# Substitutions in a minibinder against a LytTR-type domain protein

The target is an HTH LytTR-type domain-containing protein from Sphingobacterium.

Target sequence: MYMTSIESLKYLIKERDVTLIISAADITHCVSMGAHTELVRRNEKGYVIKKNIKTVLEELSHPYFIRVSRSLVVNLQYLKCIHNREKQIELESGIRLEFSIAAFKLTQEVEHIFKNGSKTYSLY

Starting binder sequence: MSESDIEDRRELEKMMREMRRAAKEKDMKKLIKVGKRIFKRFKGNADVRVRGYKLFQDLAYEVNGRYMTSAELLAAD

Predicted structure:
Amino acid sequence: MYMTSIESLKYLIKERDVTLIISAADITHCVSMGAHTELVRRNEKGYVIKKNIKTVLEELSHPYFIRVSRSLVVNLQYLKCIHNREKQIELESGIRLEFSIAAFKLTQEVEHIFKNGSKTYSLY
Amino acid sequence: MSESDIEDRRELEKMMREMRRAAKEKDMKKLIKVGKRIFKRFKGNADVRVRGYKLFQDLAYEVNGRYMTSAELLAAD
């Protein structure tokens, strides 16, 4: 089965008066605001939608989107480094965001995803 | 709608008027201050908080030419 490239993956945002179609590749991270989720985009307007972060993650359905805390999903495309002592990720933009899982577990998960993603593209 | 929801909406309307005045005056410091108050005051009422935050985003764009994320707002001085 060929997994859709994140570059061609679309996400639909249904607002009262409009349906927005955005590229999932532009989403750098998602921040939970309770029943709402903030979608942060690279160099574009972000959105706050009435959908919880778990549902957003399920709908994105791409391994590059990982949940690193109750309130945070990160697109690994933009992950620059993991600051283990501070328990913060740093994105390519330089923004630092806190994660709550153990740093060694986050590192293992990221390594597993990058290793499998590389193999997946090779084999398909 | 509960009485606490009605009070929250009334209080939000006051804060939204404060934000609009700050934006008219190009006072980004005041705009950020009110935005932070919205997050603190309404953390128990997500619909009200999001409504205030959406206005903050638009006004921050009007003042500074870019949208400010929730993380940037909460970290701002």

All structures and binding outcomes here are computed predictions, not measurements.

## 1. V50L

What does V50L do in the binder's third helix?

The mutant is predicted to bind more weakly than the starting design, which is retained. Val50 rests against the target's His36 and Val48, whereas leucine leaves the binder's placement uncertain. The longer side chain may not fit.

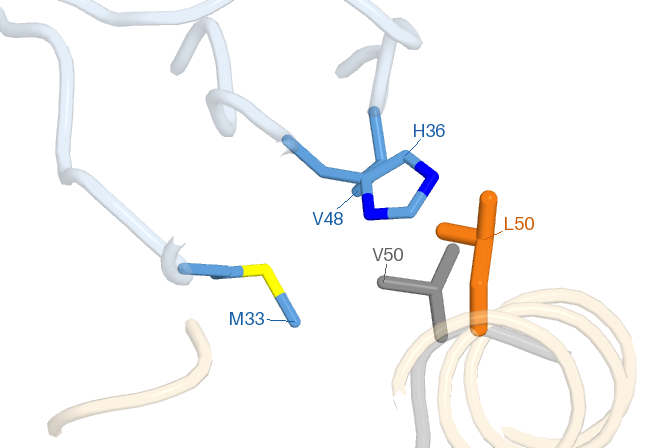
V50L, with the old side chain in gray, the new one in orange, and target Met33, His36 and Val48 in blue. Only one of the repeated predictions is pictured each time, with dashes for its possible hydrogen bonds; the text goes by what most predictions agree on, which may be fewer bonds.

## 2. T69S

How does T69S, in the loop before the binder's fourth helix, affect binding?

The predicted effect is positive, and this becomes the best design so far. Both residues contact the target's Val40, so the contacts do not explain why losing a methyl group helps.

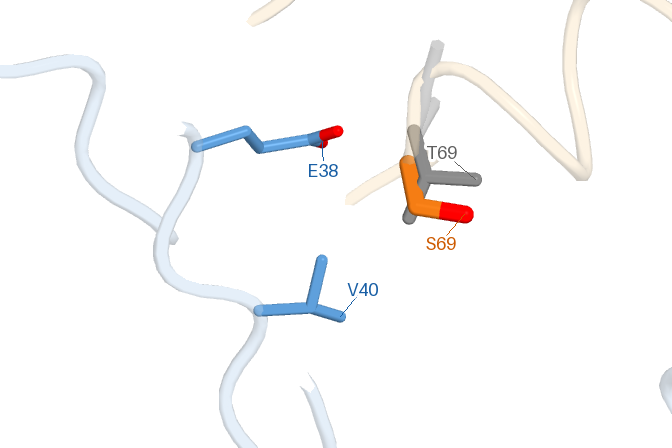
T69S beside target Glu38 and Val40.

## 3. Y67P

What happens with Y67P in the same loop?

Predicted binding is about the same, and the substitution is not kept. Tyr67 lies against the target's Lys45, while proline touches Asn43, Glu44 and Lys45. This spread of contact may offset the loss of the aromatic ring.

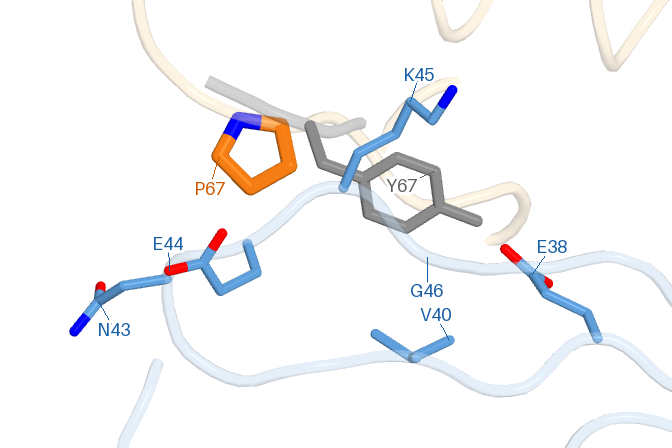
Y67P with nearby target residues, including Asn43, Glu44 and Lys45.

## 4. R49L

Does R49L, which removes a charge from the binder's third helix, make a difference?

It is predicted to improve binding and is carried forward with T69S. Neither side chain has a consistent contact with the target, so any benefit is probably indirect, perhaps through the binder's own packing.

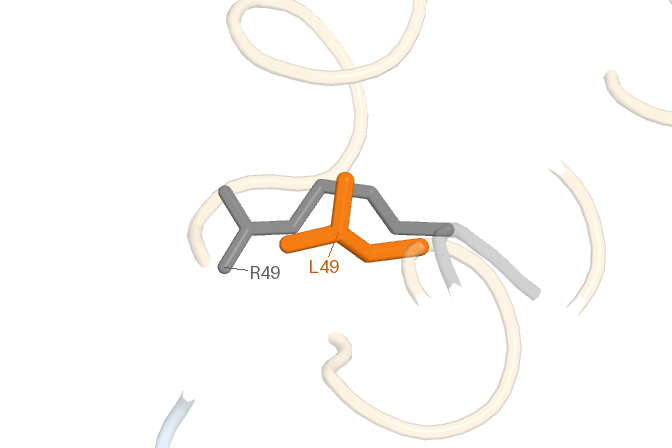
R49L, with no target residue near enough to be drawn.

## 5. Y53M

How does the binder fare with Y53M in its third helix?

It is far less likely to bind, by the model, so Tyr53 stays. The tyrosine fits against the target's Met33, Glu38 and Val48 and hydrogen-bonds to Glu38. Methionine keeps only the Met33 contact, and the salt bridge from binder Asp47 to target Lys50 also disappears.

The binder's Leu49 now touches target Met33, and its Gln57 and Ser69 hydrogen-bond to target Glu38 and His29, respectively. These gains apparently cannot replace the ring and its hydroxyl.

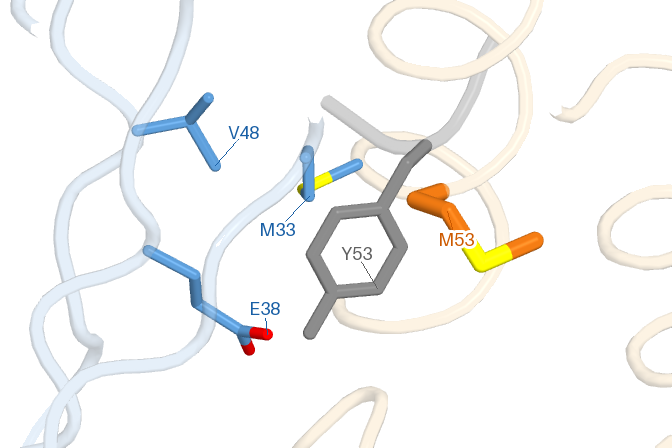
Y53M among target Met33, Glu38 and Val48.

## 6. Q57Y

What follows from Q57Y, one turn further along that helix?

This mutant is predicted to bind more tightly and becomes the best design so far. Gln57 only grazes the target's Gly46 and Val48, whereas tyrosine settles against Lys45 and Gly46 and hydrogen-bonds to the Gly46 backbone. Binder Ala71 also gains contact with target Ile95.

Two salt bridges are lost, from binder Asp47 to target Lys50 and from binder Asp58 to target Lys45. The new contacts seem to outweigh them, plausibly because water competes well with surface ion pairs.

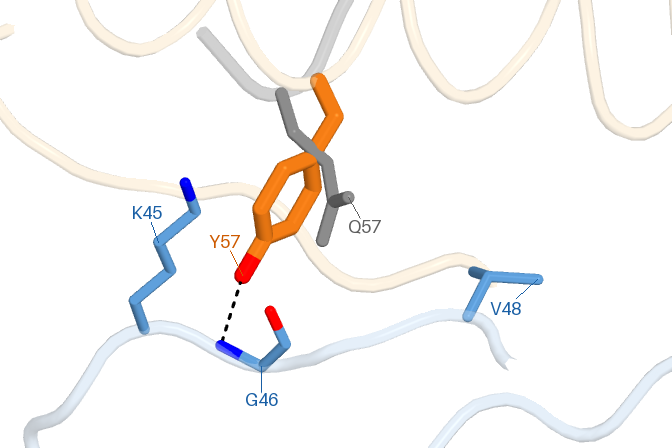
Q57Y alongside target Lys45, Gly46 and Val48.

## 7. A71M

What is the effect of A71M in the binder's fourth helix?

It is computed to be roughly neutral, and Ala71 remains. Alanine contacts the target's Ile95, while methionine reaches Val31 and Leu97 instead. Trading one hydrophobic contact patch for another appears to bring no net gain.

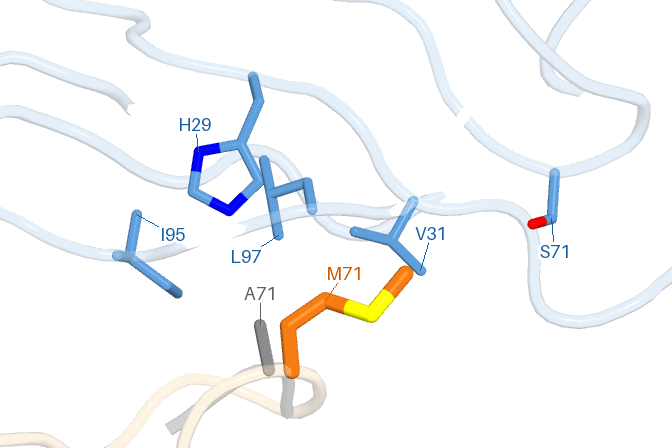
A71M with surrounding target residues, including Val31, Ile95 and Leu97.

## 8. E72F

How does E72F, at the next binder position, change things?

It is predicted to impair binding severely and is dropped. Glu72 only brushes the target's Ile95, yet with phenylalanine no reliable complex emerges. That marginal contact does not explain the result, though a bulky hydrophobic ring may be hard to accommodate here.

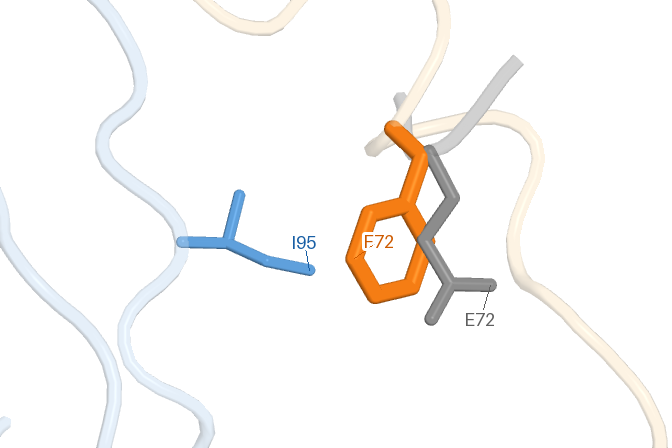
E72F next to target Ile95.

## 9. A46M

What comes of A46M in the binder's third helix?

The predicted effect is strongly negative, so Ala46 is kept. Alanine sits just within reach of the target's Met33, Gly34, Ala35 and His36, and the methionine mutant cannot be placed with confidence. There may be little room beside this target loop.

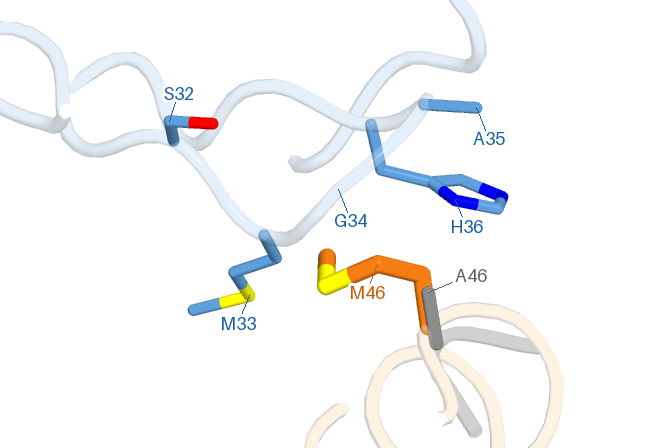
A46M laid onto the earlier design's pose, near target Ser32 through His36.

## 10. E72S

Does E72S, in the binder's fourth helix, alter binding?

Predicted binding is essentially unchanged, and the substitution is not adopted. Serine, like glutamate, scarcely reaches the target's Ile95, while binder Tyr67 picks up a contact with target Glu44. The charge thus seems dispensable, suggesting that the trouble with E72F is bulk or hydrophobicity.

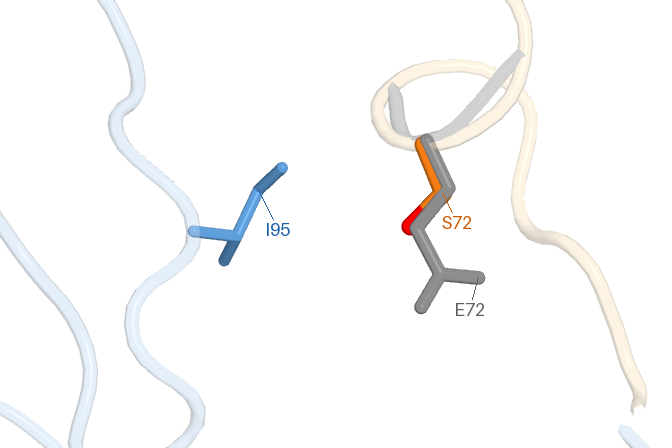
E72S near target Ile95.

## 11. K54L

What does K54L do in the binder's third helix?

It is computed to be highly unfavorable and is discarded. Lys54 leans on the target's Val48, and leucine leaves the model unsure where the binder sits. Although leucine might seem a natural partner for valine, lysine's slender chain or its charge may matter more.

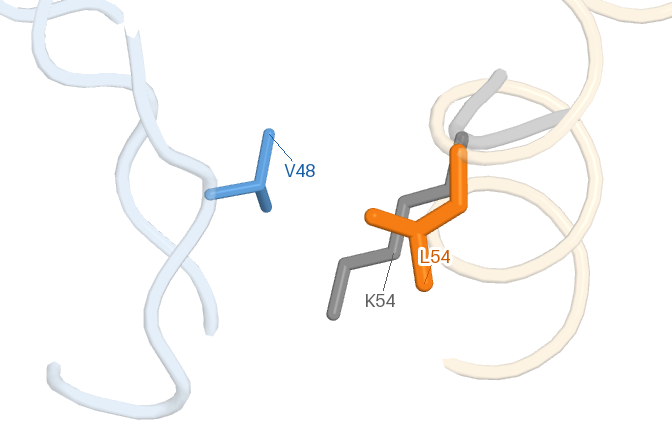
K54L superimposed on the earlier design's pose, beside target Val48.

## 12. Y67R

How does the binder respond to the loop substitution Y67R?

It is predicted to bind far more weakly, so Tyr67 stays. The ring lies along the target's Lys45, while arginine yields no dependable binding arrangement. Losing the ring may be responsible, possibly compounded by repulsion between two positive charges.

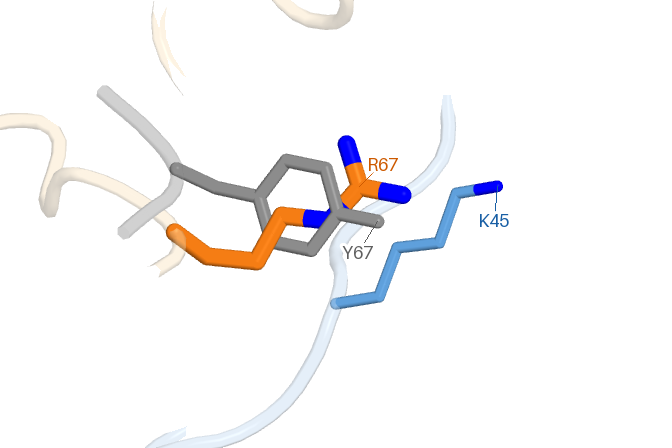
Y67R laid onto the earlier design's pose, next to target Lys45.

## 13. S69Y

What happens with S69Y in the same binder loop?

By the model, this mutant is much less likely to bind, and Ser69 is retained. Tyrosine keeps serine's contact with the target's Val40, adds one with Glu38, and hydrogen-bonds to the backbones of Arg41 and Glu44. However, binder Ala71 loses target Ile95. The large ring may displace the fourth helix, a reading consistent with serine also outperforming the larger threonine.

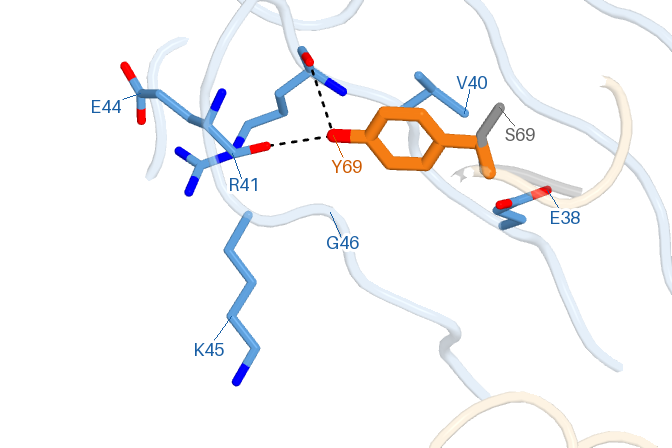
S69Y amid target residues including Glu38, Val40, Arg41 and Glu44.

## 14. Y67P

What does Y67P do now that the binder also carries R49L and Q57Y?

It is predicted to impair binding greatly and is not kept. Tyr67 contacts the target's Lys45, and this time proline gives no trustworthy placement. Since it is neutral in the earlier design, its effect depends on the rest of the sequence. One possibility is that binder Tyr57, which also meets Lys45, changes how the loop can sit.

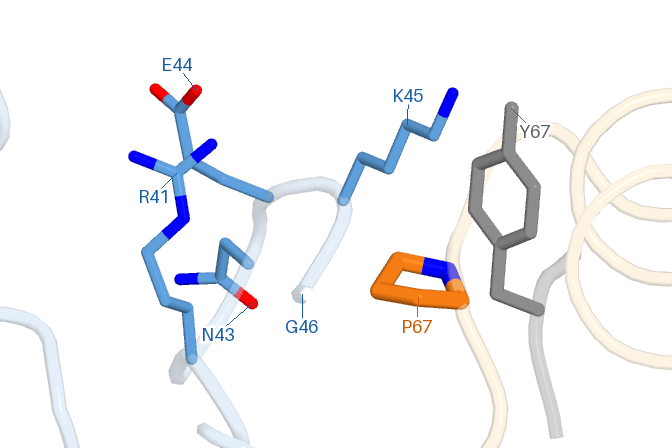
Y67P near target Arg41 and Asn43 through Gly46.

## 15. Y67H

How does Y67H, which puts a smaller aromatic ring in the binder loop, compare?

The predicted effect is sharply negative, and the best design so far stands. Where tyrosine rests on the target's Lys45, histidine leaves the complex poorly defined. Aromatic character alone seems insufficient, and tyrosine's broader surface may be what arginine, proline and histidine all lack.

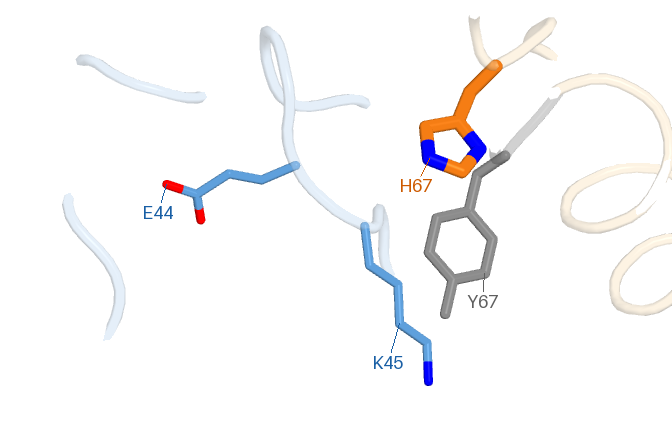
Y67H beside target Glu44 and Lys45.

## 16. A46R

What is the result of A46R in the binder's third helix?

The substitution is computed to be very unfavorable and is set aside. In place of alanine's faint contact with target Met33 through His36, arginine hydrogen-bonds to the backbone of target Ser32, and the binder sits differently. As with methionine, a long side chain seems incompatible with the original fit.

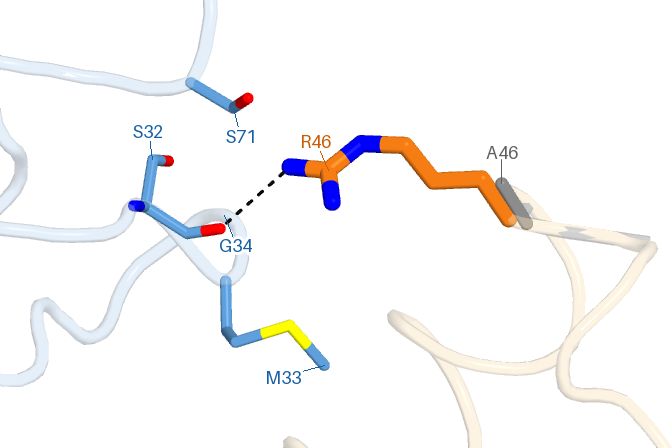
A46R, with the old binder laid onto the new pose, near target Ser32, Met33, Gly34 and Ser71.

## 17. F39E

How does F39E, in the binder's second helix, affect binding?

The mutant is predicted to bind much more weakly, so Phe39 remains. Its ring presses against the target's Met33, whereas glutamate gives no convincing complex. A charged carboxylate is probably a poor partner for that hydrophobic side chain.

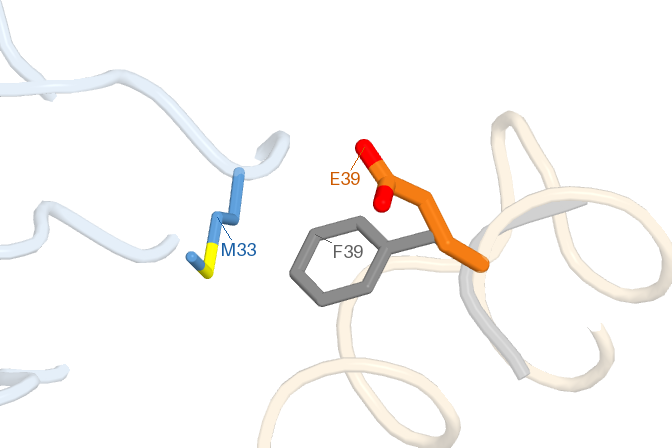
F39E overlaid on the earlier design's pose, beside target Met33.

## What this target wants from a binder

The best design overall carries R49L, Q57Y and T69S. It is predicted to bind far more tightly than the starting design, with a confidently modelled interface.

Final sequence: MSESDIEDRRELEKMMREMRRAAKEKDMKKLIKVGKRIFKRFKGNADVLVRGYKLFYDLAYEVNGRYMSSAELLAAD

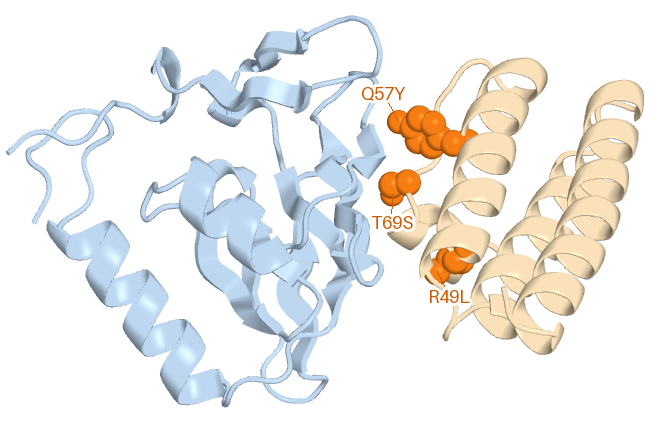
The final complex, with the target pale blue, the binder pale orange, and side chains that differ from the start as orange spheres.

The predictions favor covering the target's Met33 and Val48 with closely fitted binder side chains: a hydrophobic ring at Phe39, a compact Val50, a slender Lys54, and Tyr53, which also hydrogen-bonds to target Glu38. Binder Ser70 bonds to that glutamate too. At the target's Lys45 loop, they favor tyrosines at binder positions 57 and 67, with Tyr57 bonding to the backbone of target Gly46.

Small side chains do best at binder positions 46 and 69, and leucine is preferred to arginine at 49 despite lacking steady target contact. Position 71 accepts alanine or methionine, and 72 accepts glutamate or serine.

The model disfavors added bulk at binder positions 46, 50, 69 and 72, a negative charge at 39, leucine at 54, and the replacements tried for Tyr53 and, in this design, Tyr67. Extra contacts alone do not ensure tighter predicted binding.